Designing an antibody Fv against the ribonuclease P protein component

A phenylalanine on a helix marks one end of this site on the ribonuclease P protein component of Clostridium perfringens. From there, a helical surface of leucines and charged residues leads to a group of acidic loops. Nothing here is measured by experiment; structures and binding effects alike are computed predictions.

Target sequence: MLLSLRKNNEFRTVYRRGKSYANDLLVLYVYPNRKNVTKDGERFNKVGVSVSKKVGKSVVRSRVKRLILENYRLNSSELKEGYDFVFIARVAINGKDFKQVGKAMNNLIKKAGLRDNEKIVHSND

Starting antibody: VH: QVQLQESGPGLVKPSQTLSLTCSFSGFSQPFSKIIVGWIRQPSGKGLEWLAYIYKKSNKAYNPSLKSRLTISKDTSKNQVSLKITSVTAADTAVYFCARMIGLIFDYWGQGTLVTVSS VL: DIQMTQSTSSLSASVGDRVTITCRASQRIHNYLAWYQQKPGKAVKLLIYYASVLQSGVPSRFSGSGSGTDYTLTISSLQQEDFATYFCQQYRTLPLTFGQGTKLEIK

Predicted structure:
Amino acid sequence: MLLSLRKNNEFRTVYRRGKSYANDLLVLYVYPNRKNVTKDGERFNKVGVSVSKKVGKSVVRSRVKRLILENYRLNSSELKEGYDFVFIARVAINGKDFKQVGKAMNNLIKKAGLRDNEKIVHSND
Amino acid sequence: QVQLQESGPGLVKPSQTLSLTCSFSGFSQPFSKIIVGWIRQPSGKGLEWLAYIYKKSNKAYNPSLKSRLTISKDTSKNQVSLKITSVTAADTAVYFCARMIGLIFDYWGQGTLVTVSS
Amino acid sequence: DIQMTQSTSSLSASVGDRVTITCRASQRIHNYLAWYQQKPGKAVKLLIYYASVLQSGVPSRFSGSGSGTDYTLTISSLQQEDFATYFCQQYRTLPLTFGQGTKLEIK
Repeated sequence: MLLSLRKNNEFRTVYRRGKSYANDLLVLYVYPNRKNVTKDGERFNKVGVSVSKKVGKSVVRSRVKRLILENYRLNSSELKEGYDFVFIARVAINGKDFKQVGKAMNNLIKKAGLRDNEKIVHSND
Repeated sequence: QVQLQESGPGLVKPSQTLSLTCSFSGFSQPFSKIIVGWIRQPSGKGLEWLAYIYKKSNKAYNPSLKSRLTISKDTSKNQVSLKITSVTAADTAVYFCARMIGLIFDYWGQGTLVTVSS
Repeated sequence: DIQMTQSTSSLSASVGDRVTITCRASQRIHNYLAWYQQKPGKAVKLLIYYASVLQSGVPSRFSGSGSGTDYTLTISSLQQEDFATYFCQQYRTLPLTFGQGTKLEIK
């Protein structure tokens, strides 16, 4: 279902070569990765999440990571495929709820043009 | 109008293969982007997840039935199919298909009853 | 596998009552929990996901809470149309698993 970036060099490649988009809560790096293809020619995405110690203590960071990953999971099937994504939590995300993180993520997905059918219905954010 | 419709045989004899089809219409998403799961409910009992499919390389089965299950997706027909081999009376249930968002089921069909009986 | 237990199989209540339905996981599920409503002859409806997030179009009298292994669905003022069977589902790990259901009946 979700494929994750695991190695430090995968993150570094995305930071170095990817495009970044930001808002008050999140930074998103987007890297088109030509290796993200199965033997049958099906393209796929990988996702990584970075939550620094500046965001909070371990319990807070784990909660923030879960909020980001679960919001990403809700969007993941609608996204263009063949990419590596990294979401970086900003300090302001501490204390935000599931819907607030979701709005921030959707904003970045829109900025990056990542939805396959970009018939974007404007939301009343 | 969005619709998911299960289609099945109604009655299947033991040891045969049960084949189910889920048909999709009216969704604004392209069918290639729709994740479909199958859930069953024996009479008077709880729900049991069977399988899901997004695409050929992205599917999963309930390990309790994995050796008997095959799920496939036909994007040209807007259909998902599920086969269950070597059925027994324990496979008698209402079978539901549902659209998945992540790992939750946000839109369900009405279900189709399958009875396994000699 | 994570087992989901709804200890109450049937619950009687009247219109206007506050109703609480509980669900317990065999291990921590970190709010990866959904609630569903099932009525005879109708498609199952998603009510709540991520333990407490209300699905679009679901009345605000429905709410979800809990953490760790213990989760609840609350209906703040029961309506005629709320008489149904309610299931919880964990989605922390595969296989996806459901509680046995709690049938809410007219008193």

Numbering is sequential along each chain rather than by an antibody scheme. Initially, the light chain covers target R66, L67, E70 and F98, CDR-H3 meets target R73 and L74, and CDR-H2 faces target E42 and E81. Each round mutates the best design so far, called the baseline.

Q: Does predicted binding rise after heavy-chain K56R + N58L?

A: Yes, it rises, and this becomes the baseline. Arginine keeps the backbone hydrogen bond to target E42, adds a salt bridge with it and bonds to the backbone of target D40. Position 58 moves from target M1 to T38. Arginine's broad charged tip plausibly suits this acidic loop, but either mutation could be responsible.

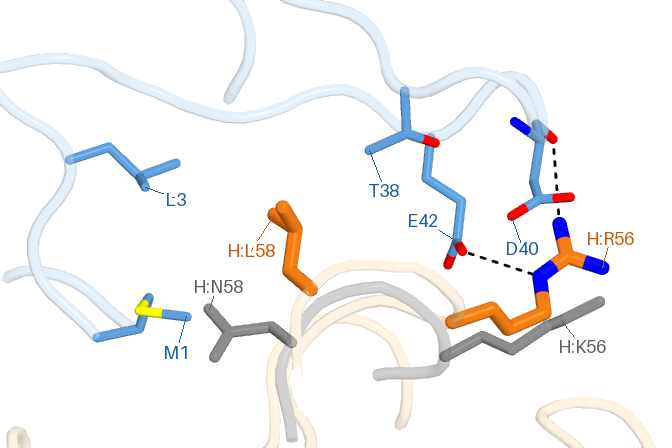
Heavy-chain K56R + N58L near target M1, T38, D40 and E42, with old side chains gray, new ones orange and target residues blue. In every panel, a dashed line is a polar contact in that particular model; the text goes by what most predictions agree on, which may be fewer bonds.

Q: Would heavy-chain Y54F + R56K with light-chain H30Y loosen the modelled grip?

A: No, the predicted grip is about the same, and the baseline stays. In a shifted pose, phenylalanine lacks the hydroxyl that bonds to target E81 and rests on target S77. Lysine gives up arginine's extra contacts, while tyrosine replaces histidine against target R66.

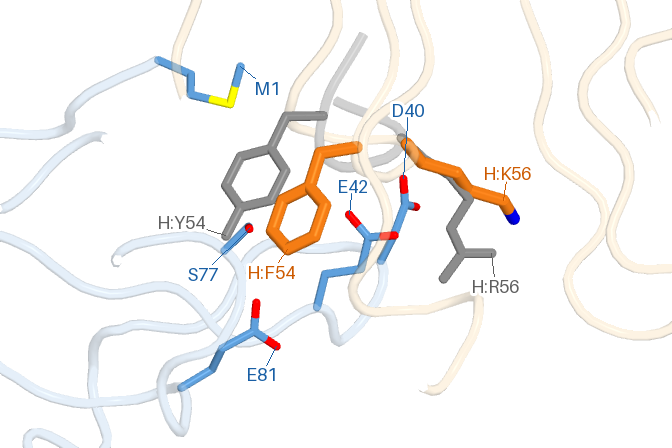
Heavy-chain R56K + Y54F near target D40, E42, S77 and E81.

Q: Judge light-chain Y50R + V53Y: does predicted binding drop?

A: Yes, it drops sharply, leaving no reliable pose. In the baseline, light-chain Y50 spans target L67, E70 and F98, and the valine also meets F98. Added charge and bulk may both fit this largely hydrophobic patch poorly.

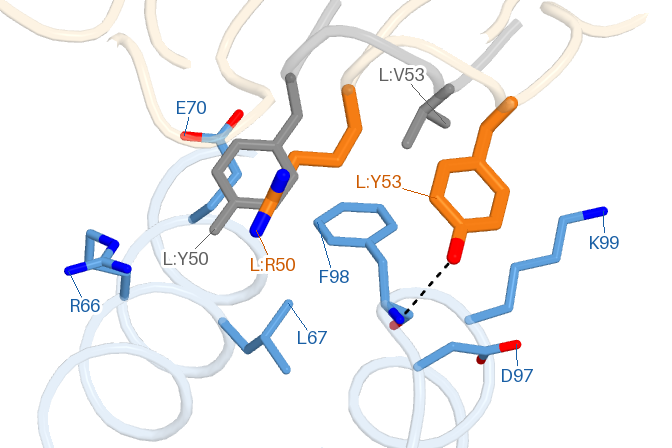
Light-chain Y50R + V53Y near target L67, E70, F98 and K99.

Q: Would dropping heavy-chain K55R + R56K with light-chain H30N mean missing a better binder?

A: No, predicted binding declines steeply. Arginine 55 preserves the salt bridge to target E81, and asparagine still meets target R66. However, the pose shifts, position 56 loses its salt bridge to target E42, and heavy-chain Y54 loses its bond to E81. Conserving charge apparently does not guarantee fit.

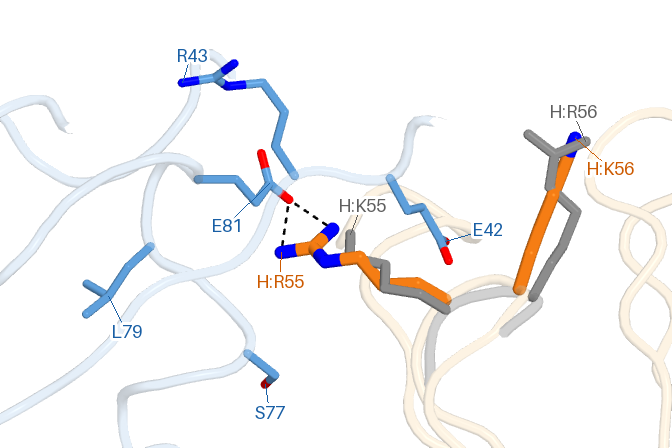
Heavy-chain K55R + R56K near target E42, R43 and E81, with the old binder laid onto the new pose.

Q: Does heavy-chain Y54L + I101L with light-chain H30N retain, exceed or fall short of baseline binding?

A: It is predicted to fall short. Position 54 trades its bond to target E81 for contact with target S77, position 101 now only grazes target L74, and position 30 stays on target R66. The pose shifts, and leucine's branching may suit L74 less than isoleucine's.

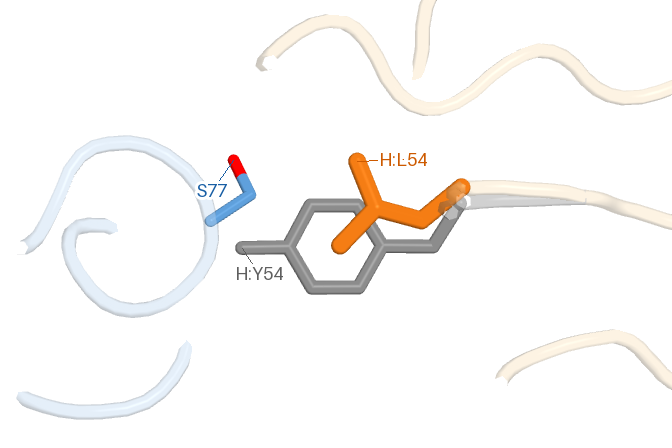
Heavy-chain Y54L beside target S77, with the old binder overlaid on the new pose.

Q: Does predicted binding rise after heavy-chain R56K + L58N with light-chain Y32N?

A: Yes, slightly, making a new baseline. The heavy chain returns to its starting sequence, shedding arginine's extra contacts, so Y32N alone accounts for the advantage over the start. Tyrosine lies against target R66 and E70, whereas asparagine only brushes E70. The contacts do not explain the gain.

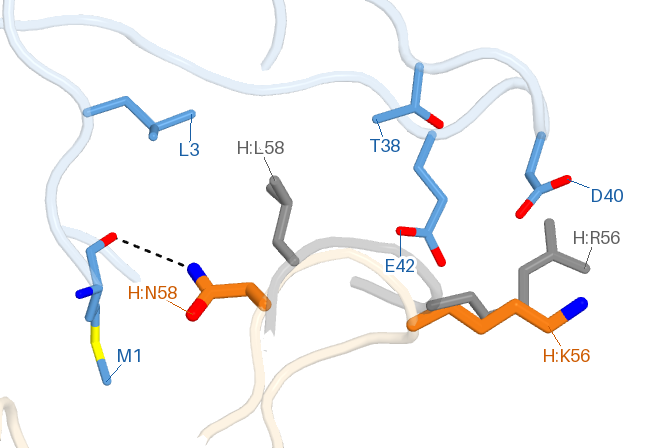
Heavy-chain R56K + L58N near target M1, T38, D40 and E42.

Q: Would heavy-chain Q29K with light-chain H30Q loosen the grip?

A: No, the computed grip is about the same, and the baseline stands. Lysine remains at the fringe of target E78 without forming a salt bridge, and glutamine takes over histidine's contact with target R66.

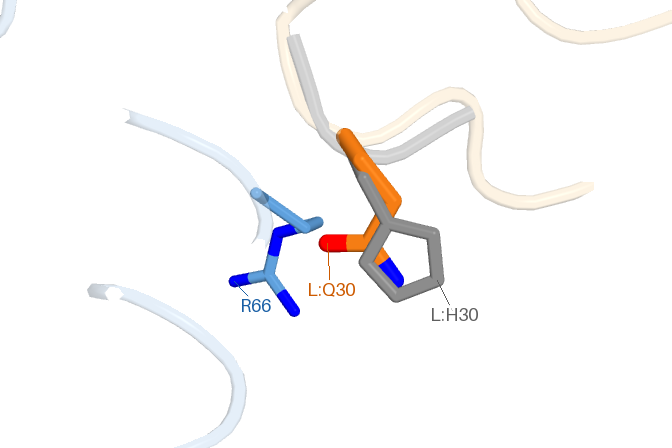
Light-chain H30Q beside target R66.

Q: Judge heavy-chain Y52A + K56R + S57Y: does predicted binding drop?

A: Yes, by a lot. Alanine loses tyrosine's contact with target M1, and positions 56 and 57 lose their hydrogen bonds to target E42. The new tyrosine lies against target D40 and E42, but its ring probably cannot replace serine's close polar fit.

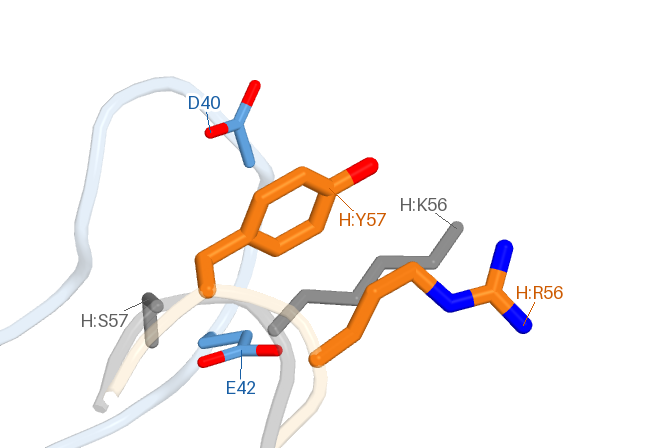
Heavy-chain S57Y + K56R near target D40 and E42, with the old binder overlaid on the new pose.

Q: Would dropping heavy-chain Y54F with light-chain H30Y + Y91S mean missing a better binder?

A: Yes, it is predicted to bind slightly better, and it becomes the baseline. Phenylalanine stays on target S77 but forfeits hydrogen bonds to it and to target E81. Tyrosine 30 keeps the contact with target R66, and serine gives up a marginal one with target E70. These contacts offer no clear reason for the gain, and no single mutation can be credited.

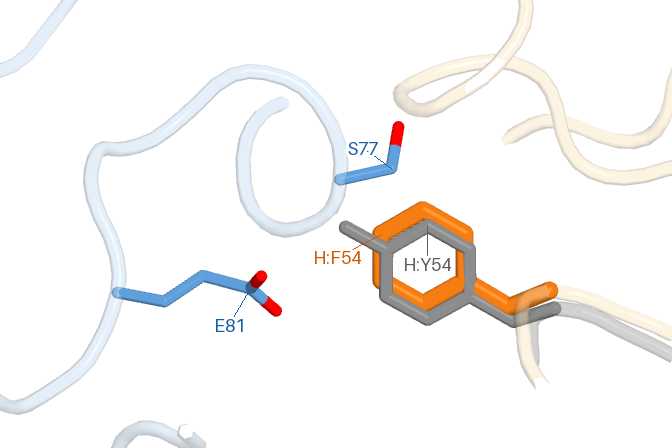
Heavy-chain Y54F near target S77 and E81.

Q: Does heavy-chain I35T + K55F + L103E retain, exceed or fall short of baseline binding?

A: It falls far short in the prediction, with no dependable pose. Phenylalanine cannot reproduce lysine's salt bridge to target E81, and the hydrophobic side chains against target S77 and R73 both turn polar. Any of these could matter.

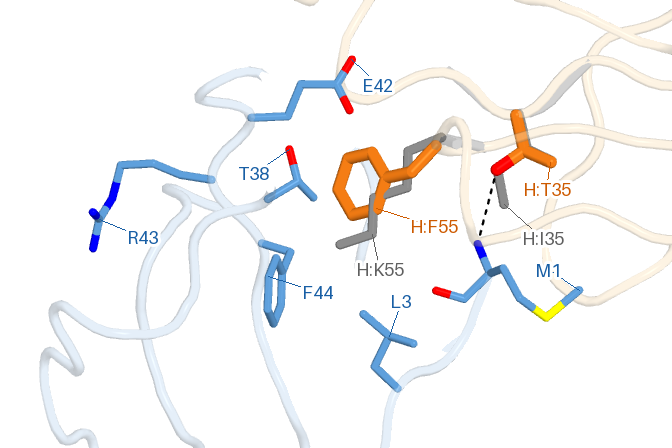
Heavy-chain K55F + I35T near target M1, E42 and F44, with the old binder overlaid on the new pose.

Q: Does predicted binding rise after heavy-chain K55E + K56N + G102Q?

A: No, it falls steeply, and the pose is uncertain. The baseline lysines pair with target E81 and D40, so removing both and adding an acid probably brings repulsion. Glutamine also adds bulk where glycine skims target R73 and L74.

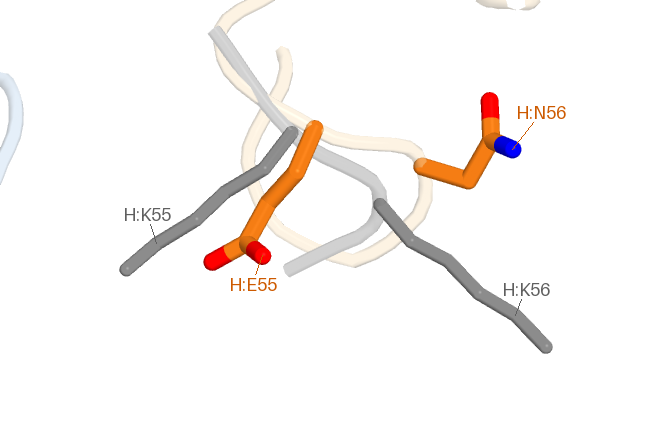
Heavy-chain K55E + K56N, with the old binder overlaid on the new pose.

Q: Would light-chain Y30W + Y50E loosen the grip?

A: Yes, the predicted grip loosens greatly, with no trustworthy pose. Glutamate replaces the ring that covers target L67 and F98, and may repel target E70. The effect of a larger ring beside target R66 cannot be separated out.

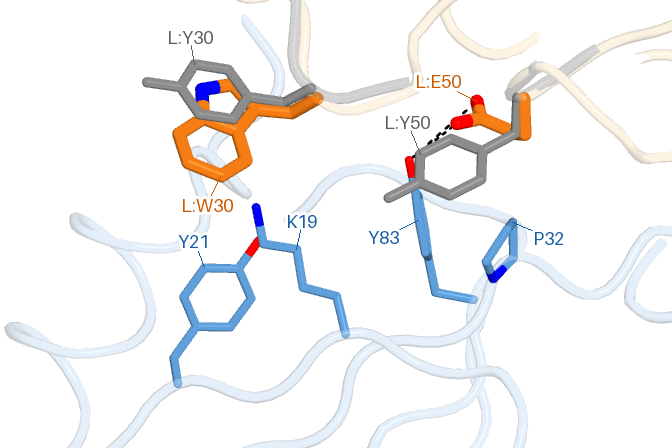
Light-chain Y50E + Y30W near target K19, Y21, P32 and Y83, with the old binder overlaid on the new pose.

Q: Judge heavy-chain G102M with light-chain Y30D: does predicted binding drop?

A: Yes, heavily, and no convincing complex emerges. Methionine may crowd target R73 and L74, which glycine only skims. Aspartate could in principle pair with target R66, but it removes the ring resting there.

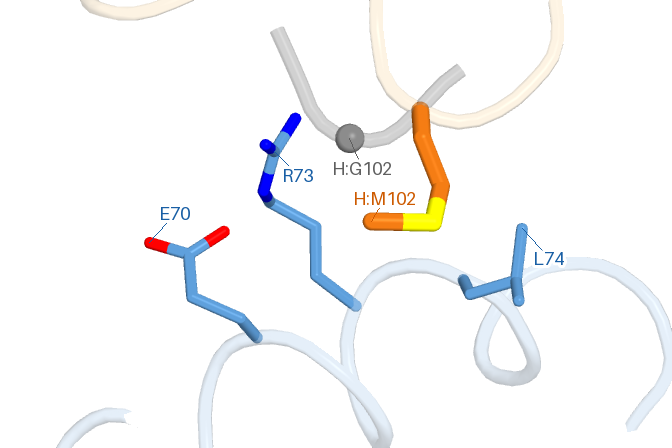
Heavy-chain G102M near target E70, R73 and L74.

Q: Would dropping heavy-chain I35N with light-chain N32E mean missing a better binder?

A: No, predicted binding declines sharply and the pose is unresolved. Asparagine replaces the isoleucine lying against target S77, while glutamate brings a like charge near target E70. Lost packing and repulsion are both plausible causes.

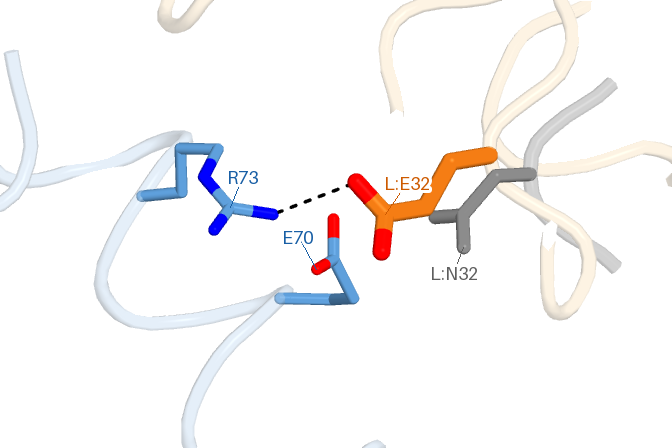
Light-chain N32E near target E70 and R73.

Q: Does heavy-chain F54Y with light-chain N32L + R92N retain, exceed or fall short of baseline binding?

A: It is expected to fall short, although tyrosine regains its hydrogen bond to target E81. Leucine settles against target E70 while light-chain Y50 loses that contact, and position 92 no longer brushes target R66. A restored hydrogen bond need not improve the whole interface.

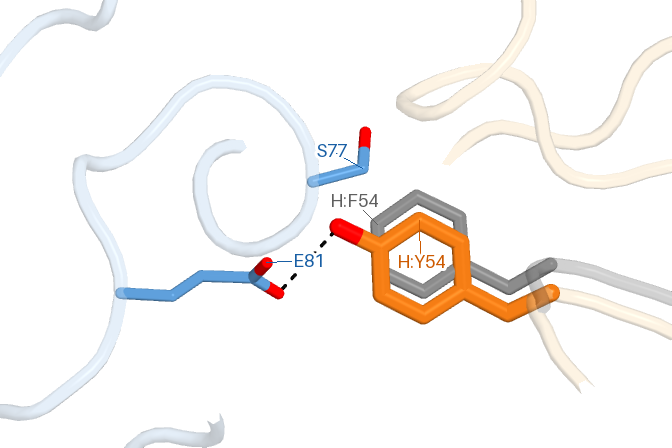
Heavy-chain F54Y near target S77 and E81.

Q: Does predicted binding rise after heavy-chain K55V + S57Y with light-chain Y30D?

A: No, it falls a long way, without a credible pose. The mutations remove the lysine paired with target E81, the serine bonded to target E42 and the ring on target R66, probably weakening both ends of the interface.

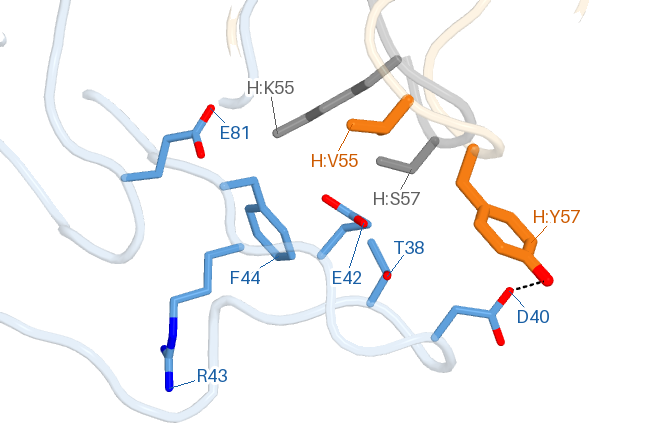
Heavy-chain K55V + S57Y near target D40, E42, R43 and E81.

Q: Would heavy-chain Q29R + S57T + N58F loosen the grip?

A: Yes, the modelled grip loosens. Arginine gains a salt bridge to target E78, and threonine keeps serine's bonds to target E42. Phenylalanine trades a hydrogen bond to the backbone of target M1 for packing against target T38 and F44. The pose shifts and heavy-chain Y52 also loses its bond to M1, perhaps outweighing the additions.

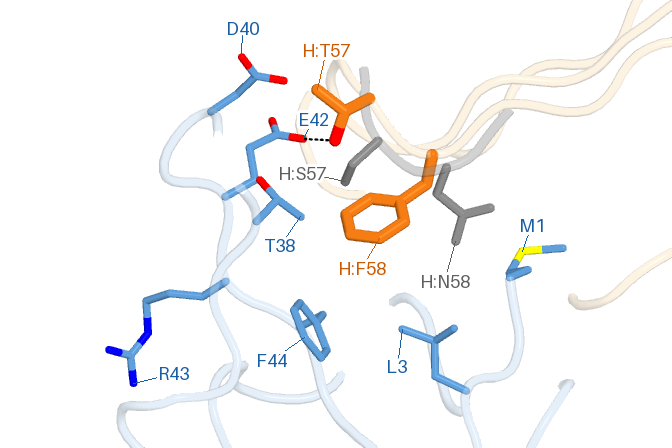
Heavy-chain S57T + N58F near target M1, T38, E42 and F44.

Q: Judge heavy-chain G102R + L103Y with light-chain N32K: does predicted binding drop?

A: Yes, severely, and no reliable pose remains. Lysine might complement target E70, but arginine and tyrosine put bulk where glycine and leucine meet target R73. Crowding or repulsion from R73 could be responsible.

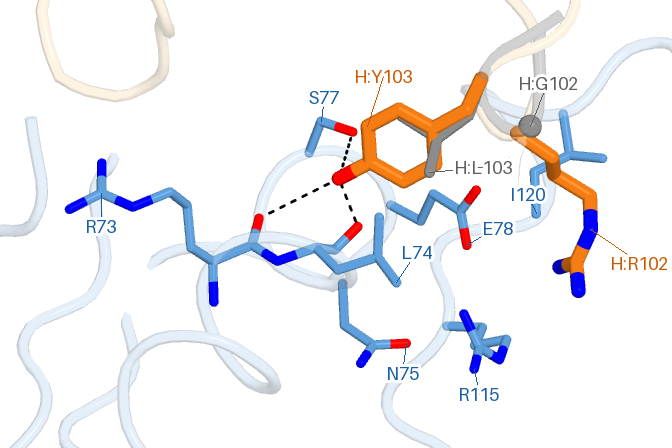
Heavy-chain L103Y + G102R near target R73, L74 and S77, with the old binder overlaid on the new pose.

Q: Would dropping heavy-chain K56S + I101M with light-chain Y50I mean missing a better binder?

A: No, predicted binding declines greatly. Serine loses the salt bridge to target D40, and methionine only grazes target L74. Isoleucine keeps target F98 but not L67 or E70, suggesting that hydrophobicity alone cannot replace tyrosine's reach.

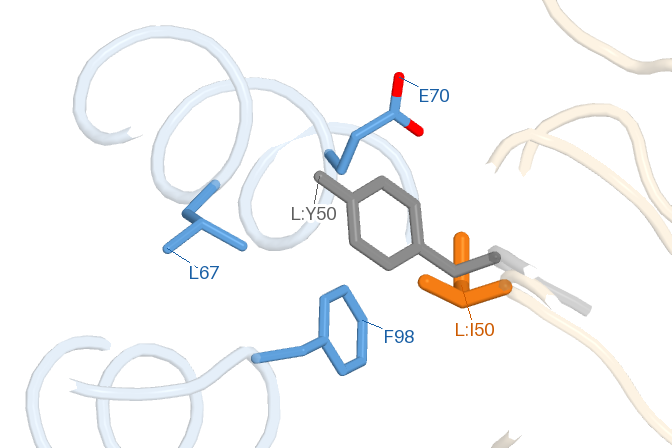
Light-chain Y50I near target L67, E70 and F98.

The best design overall comes from round nine and is predicted to bind far better than the start. It carries heavy-chain Y54F and light-chain H30Y + Y32N + Y91S.

Final antibody: VH: QVQLQESGPGLVKPSQTLSLTCSFSGFSQPFSKIIVGWIRQPSGKGLEWLAYIFKKSNKAYNPSLKSRLTISKDTSKNQVSLKITSVTAADTAVYFCARMIGLIFDYWGQGTLVTVSS VL: DIQMTQSTSSLSASVGDRVTITCRASQRIYNNLAWYQQKPGKAVKLLIYYASVLQSGVPSRFSGSGSGTDYTLTISSLQQEDFATYFCQQSRTLPLTFGQGTKLEIK

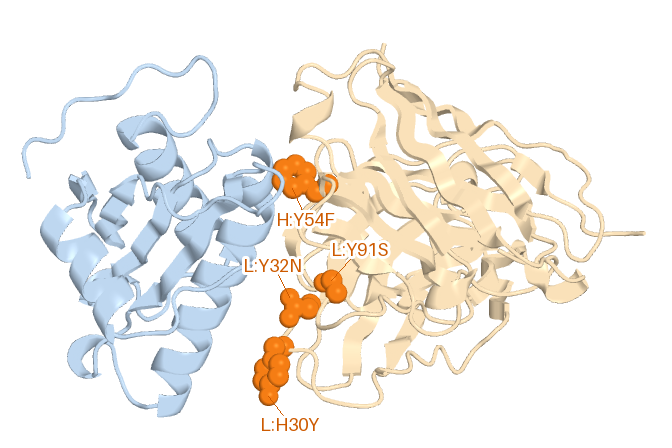
The whole final complex, with the target pale blue, the binder pale orange and side chains that differ from the start as orange spheres.

What does this target want from a binder? At its acidic loops, the predictions favor positive charge and compact hydrogen bonding: heavy-chain K55 against target E81, heavy-chain K56 against target D40, and heavy-chain S57 against target E42. Heavy-chain Y52 and N58 add bonds to the backbone of target M1.

Along the helices, they favor closely fitted hydrophobic side chains. Heavy-chain I35 and F54 meet target S77, while heavy-chain I101 and L103 meet target L74 and R73, with a glycine between them. Light-chain Y49, Y50 and V53 gather around target F98, and light-chain Y30 rests on target R66. Near target E70, a small neutral asparagine is favored over tyrosine at light-chain position 32.

The predictions disfavor designs that remove the CDR-H2 lysines, enlarge heavy-chain S57 or G102, replace light-chain Y50 or bring acids near target E70. Those mutations all come in combinations, so their individual costs remain inferences.